# Designing a minibinder against MazF

The target is the bacterial protein MazF, annotated as a transcriptional modulator of MazE/toxin.

Target sequence: MSLPYHPKQGAIVICDFKGFVPPEMVKRRPAVIVSPRMRKREGLCTIVPLSTTPPKDIEAYHYKLFIDPVLPEPYNAEFHWVKADMVYTVSLDRLYLPFCGKDQGKRMYDKRIISRDDLVNIQQCILAGLGINA

Starting binder sequence: SQLEETYRMIASVIREFGLDPAELEAAYERLSRSGDENAAGERLVDAFYEHQIPRLSRAGLRKLLRLAIDAHQESDEWYPGYVDLIMAVHEQLQ

Every structure and outcome here comes from computational prediction rather than from measurement.

## V83→S + E91→K

If the binder carried V83→S + E91→K, would its predicted binding get stronger?

No, it would be far weaker than that of the template, the best design so far, which here is the starting binder. On the binder's fifth helix, V83 rests against target Y5 and K111, and E91 against target M1 and R107. The variant cannot be placed reliably on the target. Lost nonpolar surface or a positive charge beside R107 could be responsible.

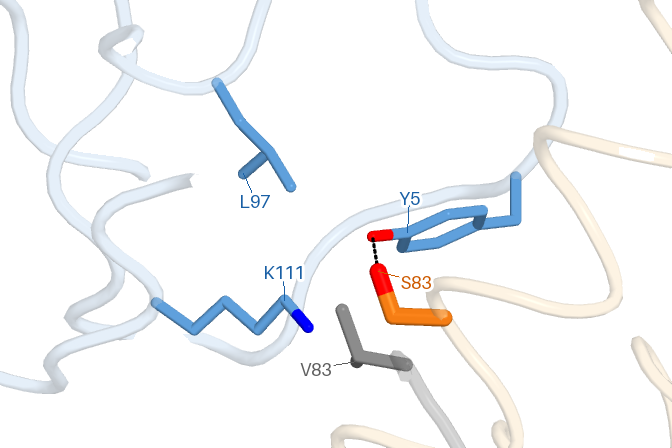
V83→S near target Y5, L97 and K111, with the old side chain gray, the new one orange and target residues blue. The close-ups each come from a single predicted structure, whose polar contacts are dashed; the discussion ignores those that don't recur across predictions.

## E77→D + D84→R

Is the E77→D + D84→R variant worth synthesizing if the goal is tighter binding?

No, it is predicted to bind worse. Binder loop position 77 only grazes target K8 with either acid. In helix 5, D84 forms a salt bridge with target K111, whereas arginine lies against target M108 and brings a like charge close to K111. That repulsion is the likelier cause, even though binder E42 picks up a bridge to K111.

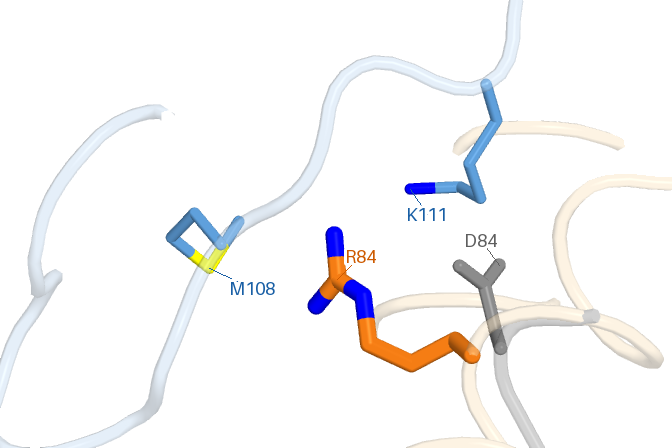
D84→R beside target M108 and K111.

## W78→H + V83→H

Is W78→H + V83→H expected to increase the binder's affinity?

No, a large decrease is expected. The binder's loop residue W78 lies against target K8, K111 and I113, while V83 meets target Y5 and K111. With both histidines, no dependable binding arrangement emerges. Making two hydrophobic contacts more polar may be too costly, though their effects cannot be separated.

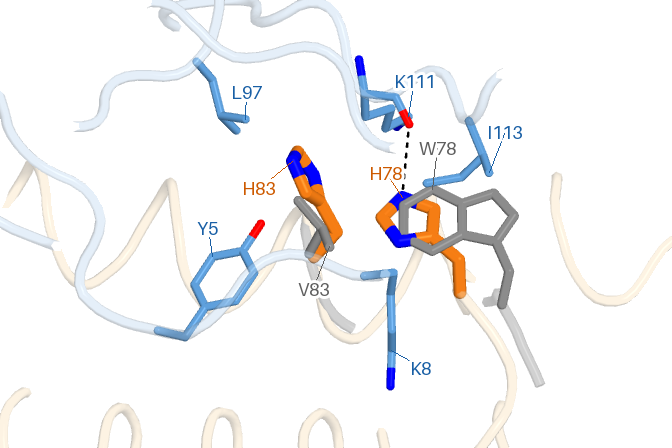
W78→H + V83→H with target Y5, K8, L97, K111 and I113.

## M87→L

Is the M87→L variant worth pursuing for binding?

No, it binds worse in the prediction. Leucine touches the same target residues as this helix 5 methionine, L97 and Y109. Elsewhere, however, binder Y49 loses target K106 and binder Q94 loses target M1. A branched side chain may seat the binder less well than a slender, flexible one.

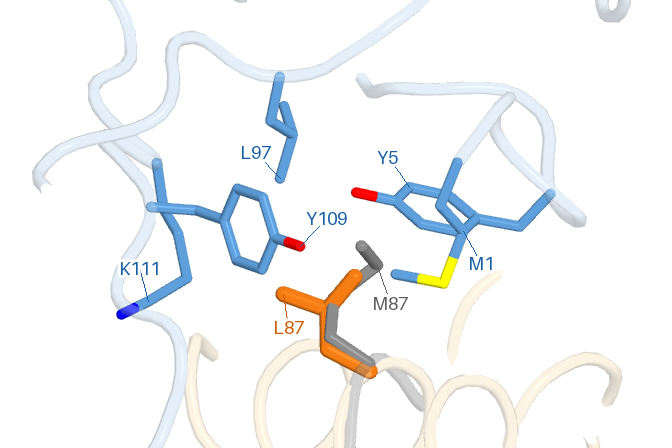
M87→L among target M1, Y5, L97, Y109 and K111.

## L67→M + W78→M

Would the binder's predicted grip get stronger with L67→M + W78→M?

Yes, it would. Position 67, in helix 4, has no lasting contact with the target before or after. M78 keeps the tryptophan's contact with target I113 but trades K8 and K111 for Q9, R116 and L119. Nearby, binder S75 gains a hydrogen bond to target K8, and binder E77 one to the backbone of target Q9. A more flexible residue may let the loop settle differently, although neither substitution is tested alone. Both enter the template.

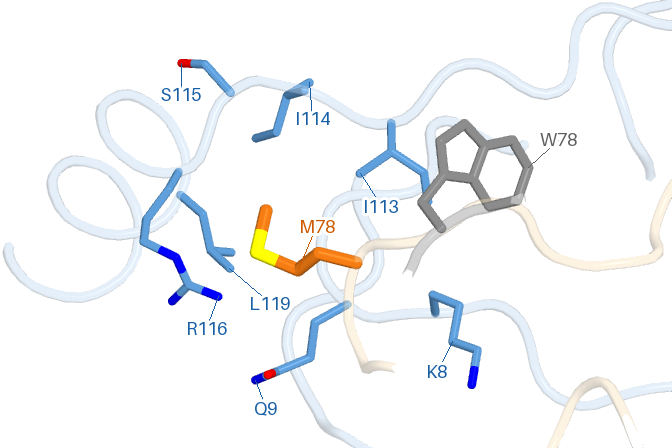
W78→M, with the old binder overlaid on the new pose, near target K8, Q9, I113, R116 and L119.

## D84→F + E91→M

For tighter binding, is the D84→F + E91→M variant worth making?

No, weaker binding is predicted. F84 only brushes target R107 and K111, and cannot form the aspartate's salt bridge to K111. M91 still lies against target M1 and R107. Removing two acids from a helix that faces basic residues plausibly costs more than the added hydrophobic surface returns.

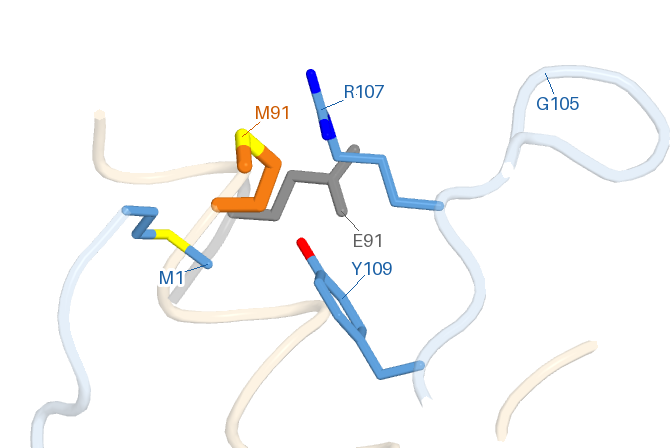
E91→M beside target M1, G105, R107 and Y109.

## M78→N

Should M78→N be expected to raise affinity?

Yes, an increase is expected. Asparagine gives up target Q9, R116 and L119, lies against K8 and I113, and forms a hydrogen bond to the backbone of K111. Binder Q73 also gains a hydrogen bond to target R37, and binder D84 a salt bridge to target K106. A small amide anchoring the loop to the target's main chain appears more useful than bulk. N78 joins the template.

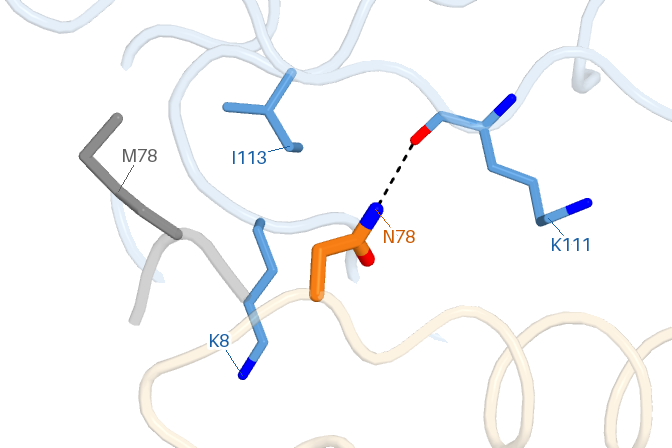
M78→N, with the old binder overlaid on the new pose, beside target K8, K111 and I113.

## N78→R + E91→I

Does the N78→R + E91→I variant merit pursuing for binding?

No, its computed binding is far worse. R78 holds no consistent contact, so the backbone hydrogen bond to target K111 is gone. I91 keeps target M1 but loses R107, and binder Y49 comes away from target G105 and K106. Arginine probably suits a site flanked by lysines poorly, but either substitution could contribute.

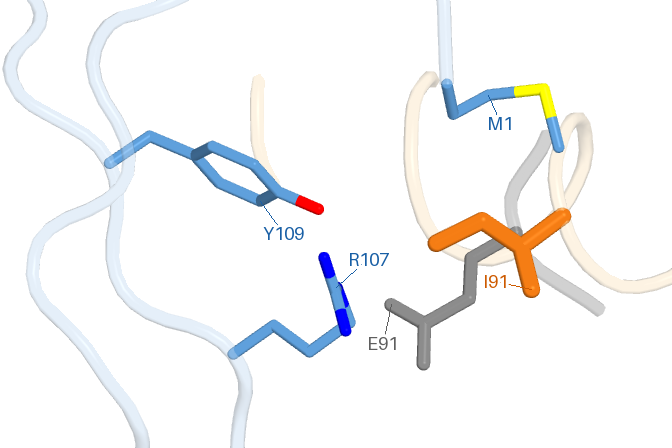
E91→I near target M1, R107 and Y109.

## H72→L + Y82→F

If the binder had H72→L + Y82→F, would its modelled binding strengthen?

No, it would weaken sharply. In helix 4, H72 lies against target Y5 and K8 and makes a backbone hydrogen bond with K8. Leucine keeps only Y5. Position 82, in helix 5, makes no stable target contact with either ring. Binder D76 and Y79 take up contacts with K8, but binder E42 loses its bridge to target K111, suggesting a shift to a poorer fit.

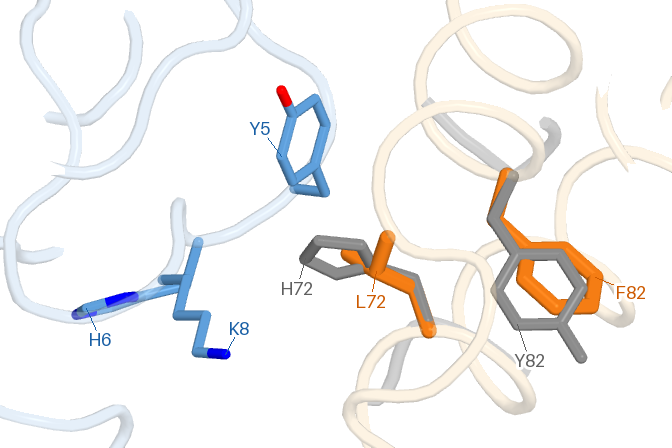
H72→L + Y82→F with target Y5, H6 and K8.

## A26→R + M87→L

Is A26→R + M87→L worth synthesizing in search of a tighter binder?

No, it is expected to bind worse. Position 26, in helix 2, does not engage the target as either residue. The template's M87 reaches target L3, L97 and Y109, while leucine retains only Y109. Since M87→L also did worse alone, it is the likelier cause.

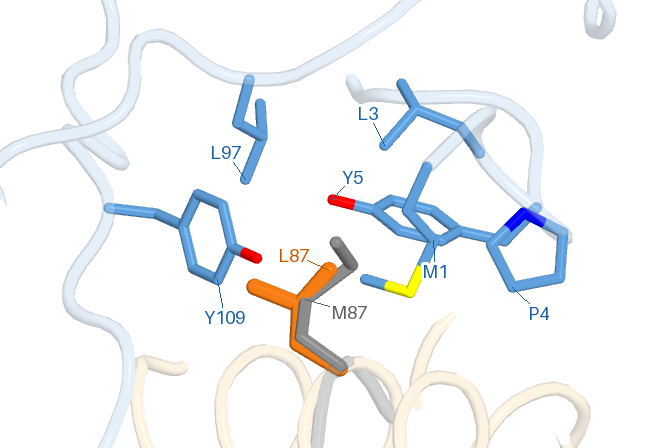
M87→L surrounded by target M1, L3, P4, Y5, L97 and Y109.

## F17→Y

Is F17→Y expected to improve affinity for the target?

No, a steep drop is expected. Neither ring at this helix 1 position keeps contact with the target, yet binder E42 and N78 lose their bonds to target K111, and binder D84 its bridge to target K106. Direct contacts do not explain this. The added hydroxyl may disturb the binder's own packing.

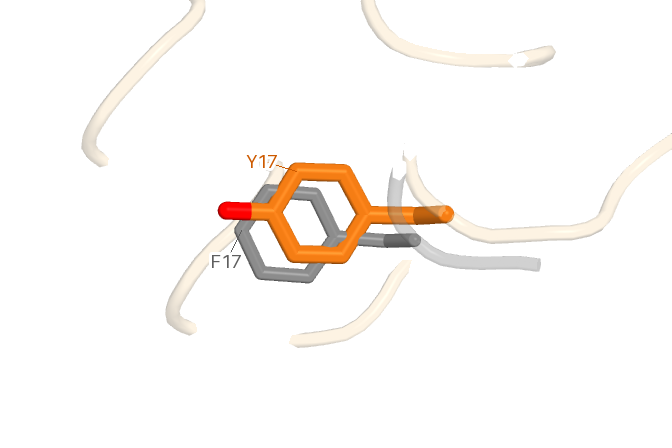
F17→Y, with no target residue close enough to be drawn.

## E77→R

Is E77→R a substitution to pursue for binding?

No, the prediction is for worse binding. Both side chains merely skim target K8, so the contacts offer little explanation. Reversing the charge near a lysine may be unfavorable even without close contact.

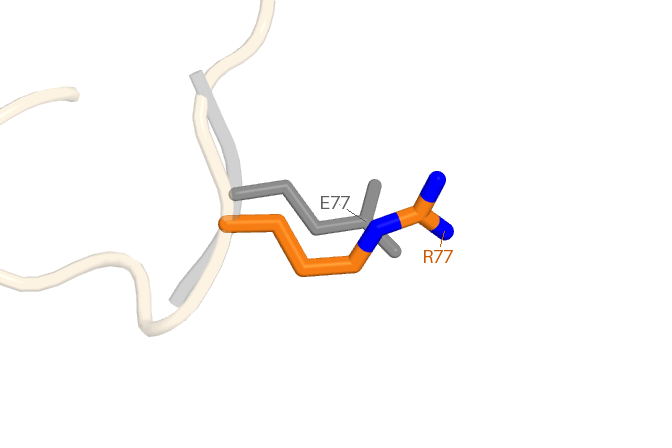
E77→R, with no target residue near enough to appear.

## M87→I

With M87→I, would the binder be predicted to hold the target more tightly?

No, it would hold it much more weakly. Isoleucine keeps target L97 and Y109 and exchanges target L3 for M1. Binder E91 gains a hydrogen bond to target Y109, but binder Y49 loses target G105 and binder D84 its bridge to target K106. Branching next to the backbone may crowd the site and displace these neighbors.

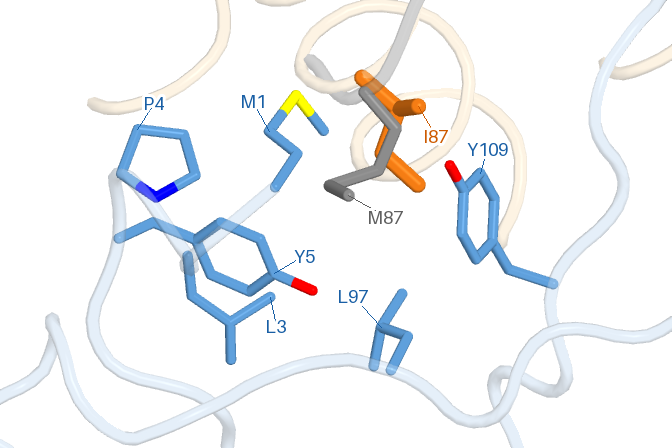
M87→I amid target M1, L3, P4, Y5, L97 and Y109.

## V83→G + A88→Y

If tighter binding is the goal, is the V83→G + A88→Y variant worth making?

No, it is predicted to bind far worse. In the template, V83 rests on target K111 and A88 just reaches target K106. The variant yields no trustworthy complex, so its contacts are unknown. Glycine removes a packing side chain and tends to destabilize helices, while tyrosine may be too large for position 88.

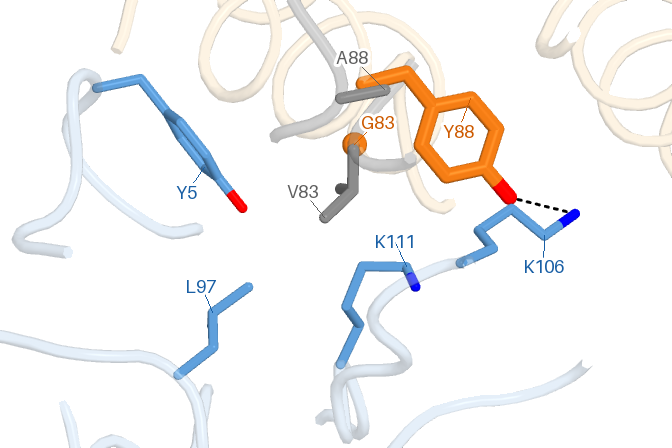
V83→G + A88→Y with target Y5, L97, K106 and K111.

## V83→Q + H90→F

Is an increase in affinity expected from V83→Q + H90→F?

No, a decrease is expected. Q83 keeps target K111 and adds both packing and a hydrogen bond with target Y5. Near the end of helix 5, F90 keeps the histidine's contacts with target M1 and P4 but lacks its hydrogen bond to the backbone of target S2. That loss, or a polar group replacing valine, may outweigh the new contacts.

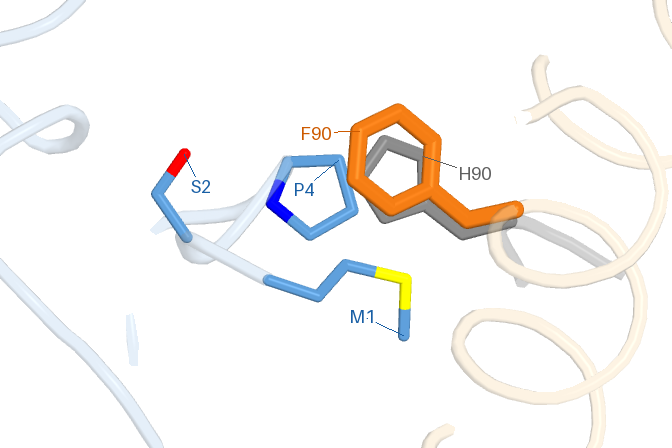
H90→F next to target M1, S2 and P4.

## L3→F + L65→E

Is the L3→F + L65→E variant worth taking further for binding?

Yes, it is predicted to bind better. Binder position 3, in helix 1, has no persistent target contact either way, and E65, in helix 4, adds only a faint touch on target P4. Binder H90 even loses its hydrogen bond to target S2, and binder D46 comes close to the like-charged target D103. The contacts do not account for the gain, and neither substitution can be credited alone. Both pass into the template.

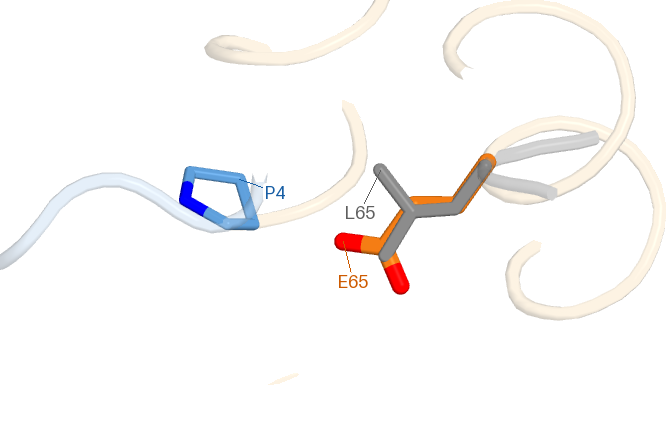
L65→E near target P4.

## M87→V

If the binder carried M87→V, would its computed binding get stronger?

No, it would weaken greatly. Methionine here spans target M1, L3, L97 and Y109, while the shorter valine reaches only M1 and Y109. Binder E42 also loses its bridge to target K111, and binder Y49 its hydrogen bond to target G105. Together with leucine and isoleucine, this suggests that the site needs reach and flexibility as well as hydrophobicity.

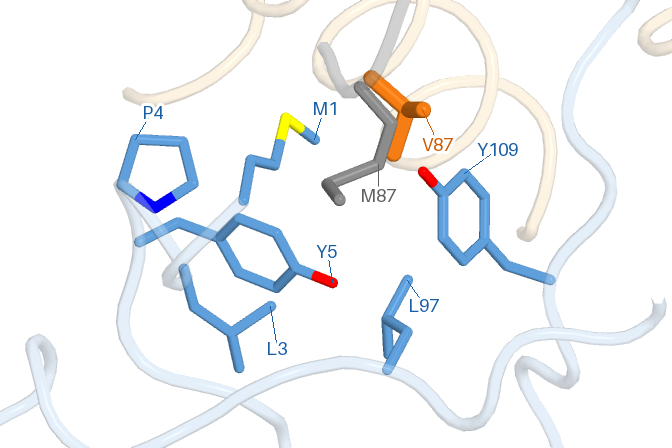
M87→V facing target M1, L3, P4, Y5, L97 and Y109.

## H72→D + E91→R

Is the H72→D + E91→R variant worth synthesizing for a tighter complex?

No, much worse binding is predicted. D72 leaves target Y5 and K8 and instead forms a salt bridge and a backbone hydrogen bond with target R37. R91 gains a hydrogen bond to target Y109 but replaces the glutamate's salt bridge to target R107 with a pairing of like charges. The new bonds apparently do not make up for the lost ring packing and the repulsion.

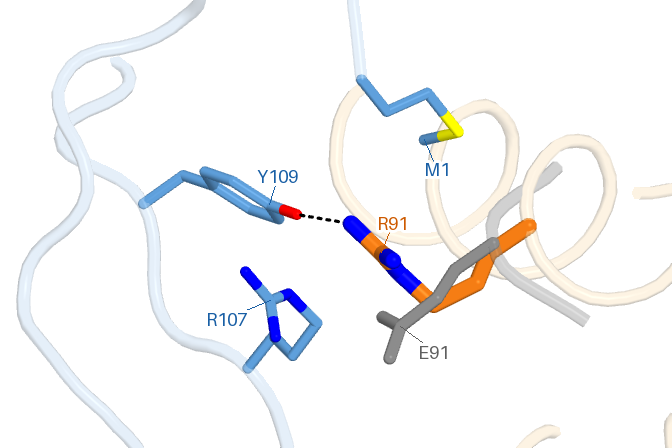
E91→R alongside target M1, R107 and Y109.

## What MazF wants from a binder

The best design carries L3→F + L65→E + L67→M + W78→N. Its interface is modelled with confidence, and it is predicted to bind far better than the starting binder.

Final binder sequence: SQFEETYRMIASVIREFGLDPAELEAAYERLSRSGDENAAGERLVDAFYEHQIPRLSRAGLRKLERMAIDAHQESDENYPGYVDLIMAVHEQLQ

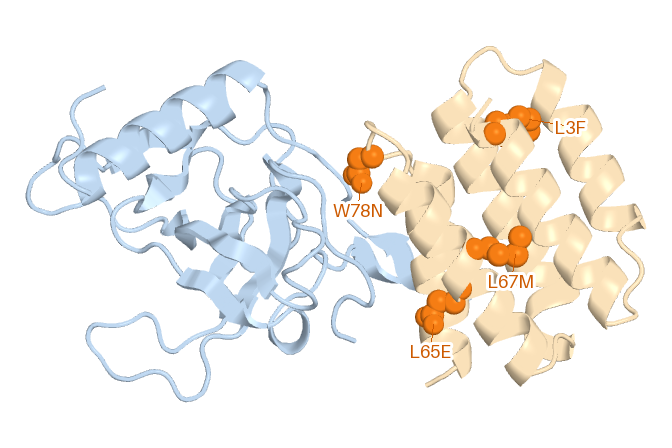
The whole final complex, with the target pale blue, the binder pale orange and side chains that differ from the start shown as orange spheres.

The predictions favor a binder that covers the target's N-terminal loop and meets its basic strand residues with acids. Binder I69 and I86 supply nonpolar packing on target P4 and Y5, H72 lays a ring against target Y5 and K8, and H90 covers target M1 and P4. Binder E42 pairs with target K111, D46 with K106, D84 with both, and E91 with R107. Binder Y49 and Q73 add hydrogen bonds to target G105 and R37, respectively.

The clearest preferences come from single substitutions. Position 87 favors long, unbranched methionine over leucine, isoleucine or valine. Position 78 favors asparagine, which bonds to the target's backbone. Phenylalanine is preferred to tyrosine at 17, although it lies away from the interface, and glutamate to arginine at 77.

The predictions also argue for keeping H72 and V83, and against removing the acids at 84 and 91 or putting positive charge at 78, 84 or 91. These cautions are less certain, because each rests on designs with paired substitutions.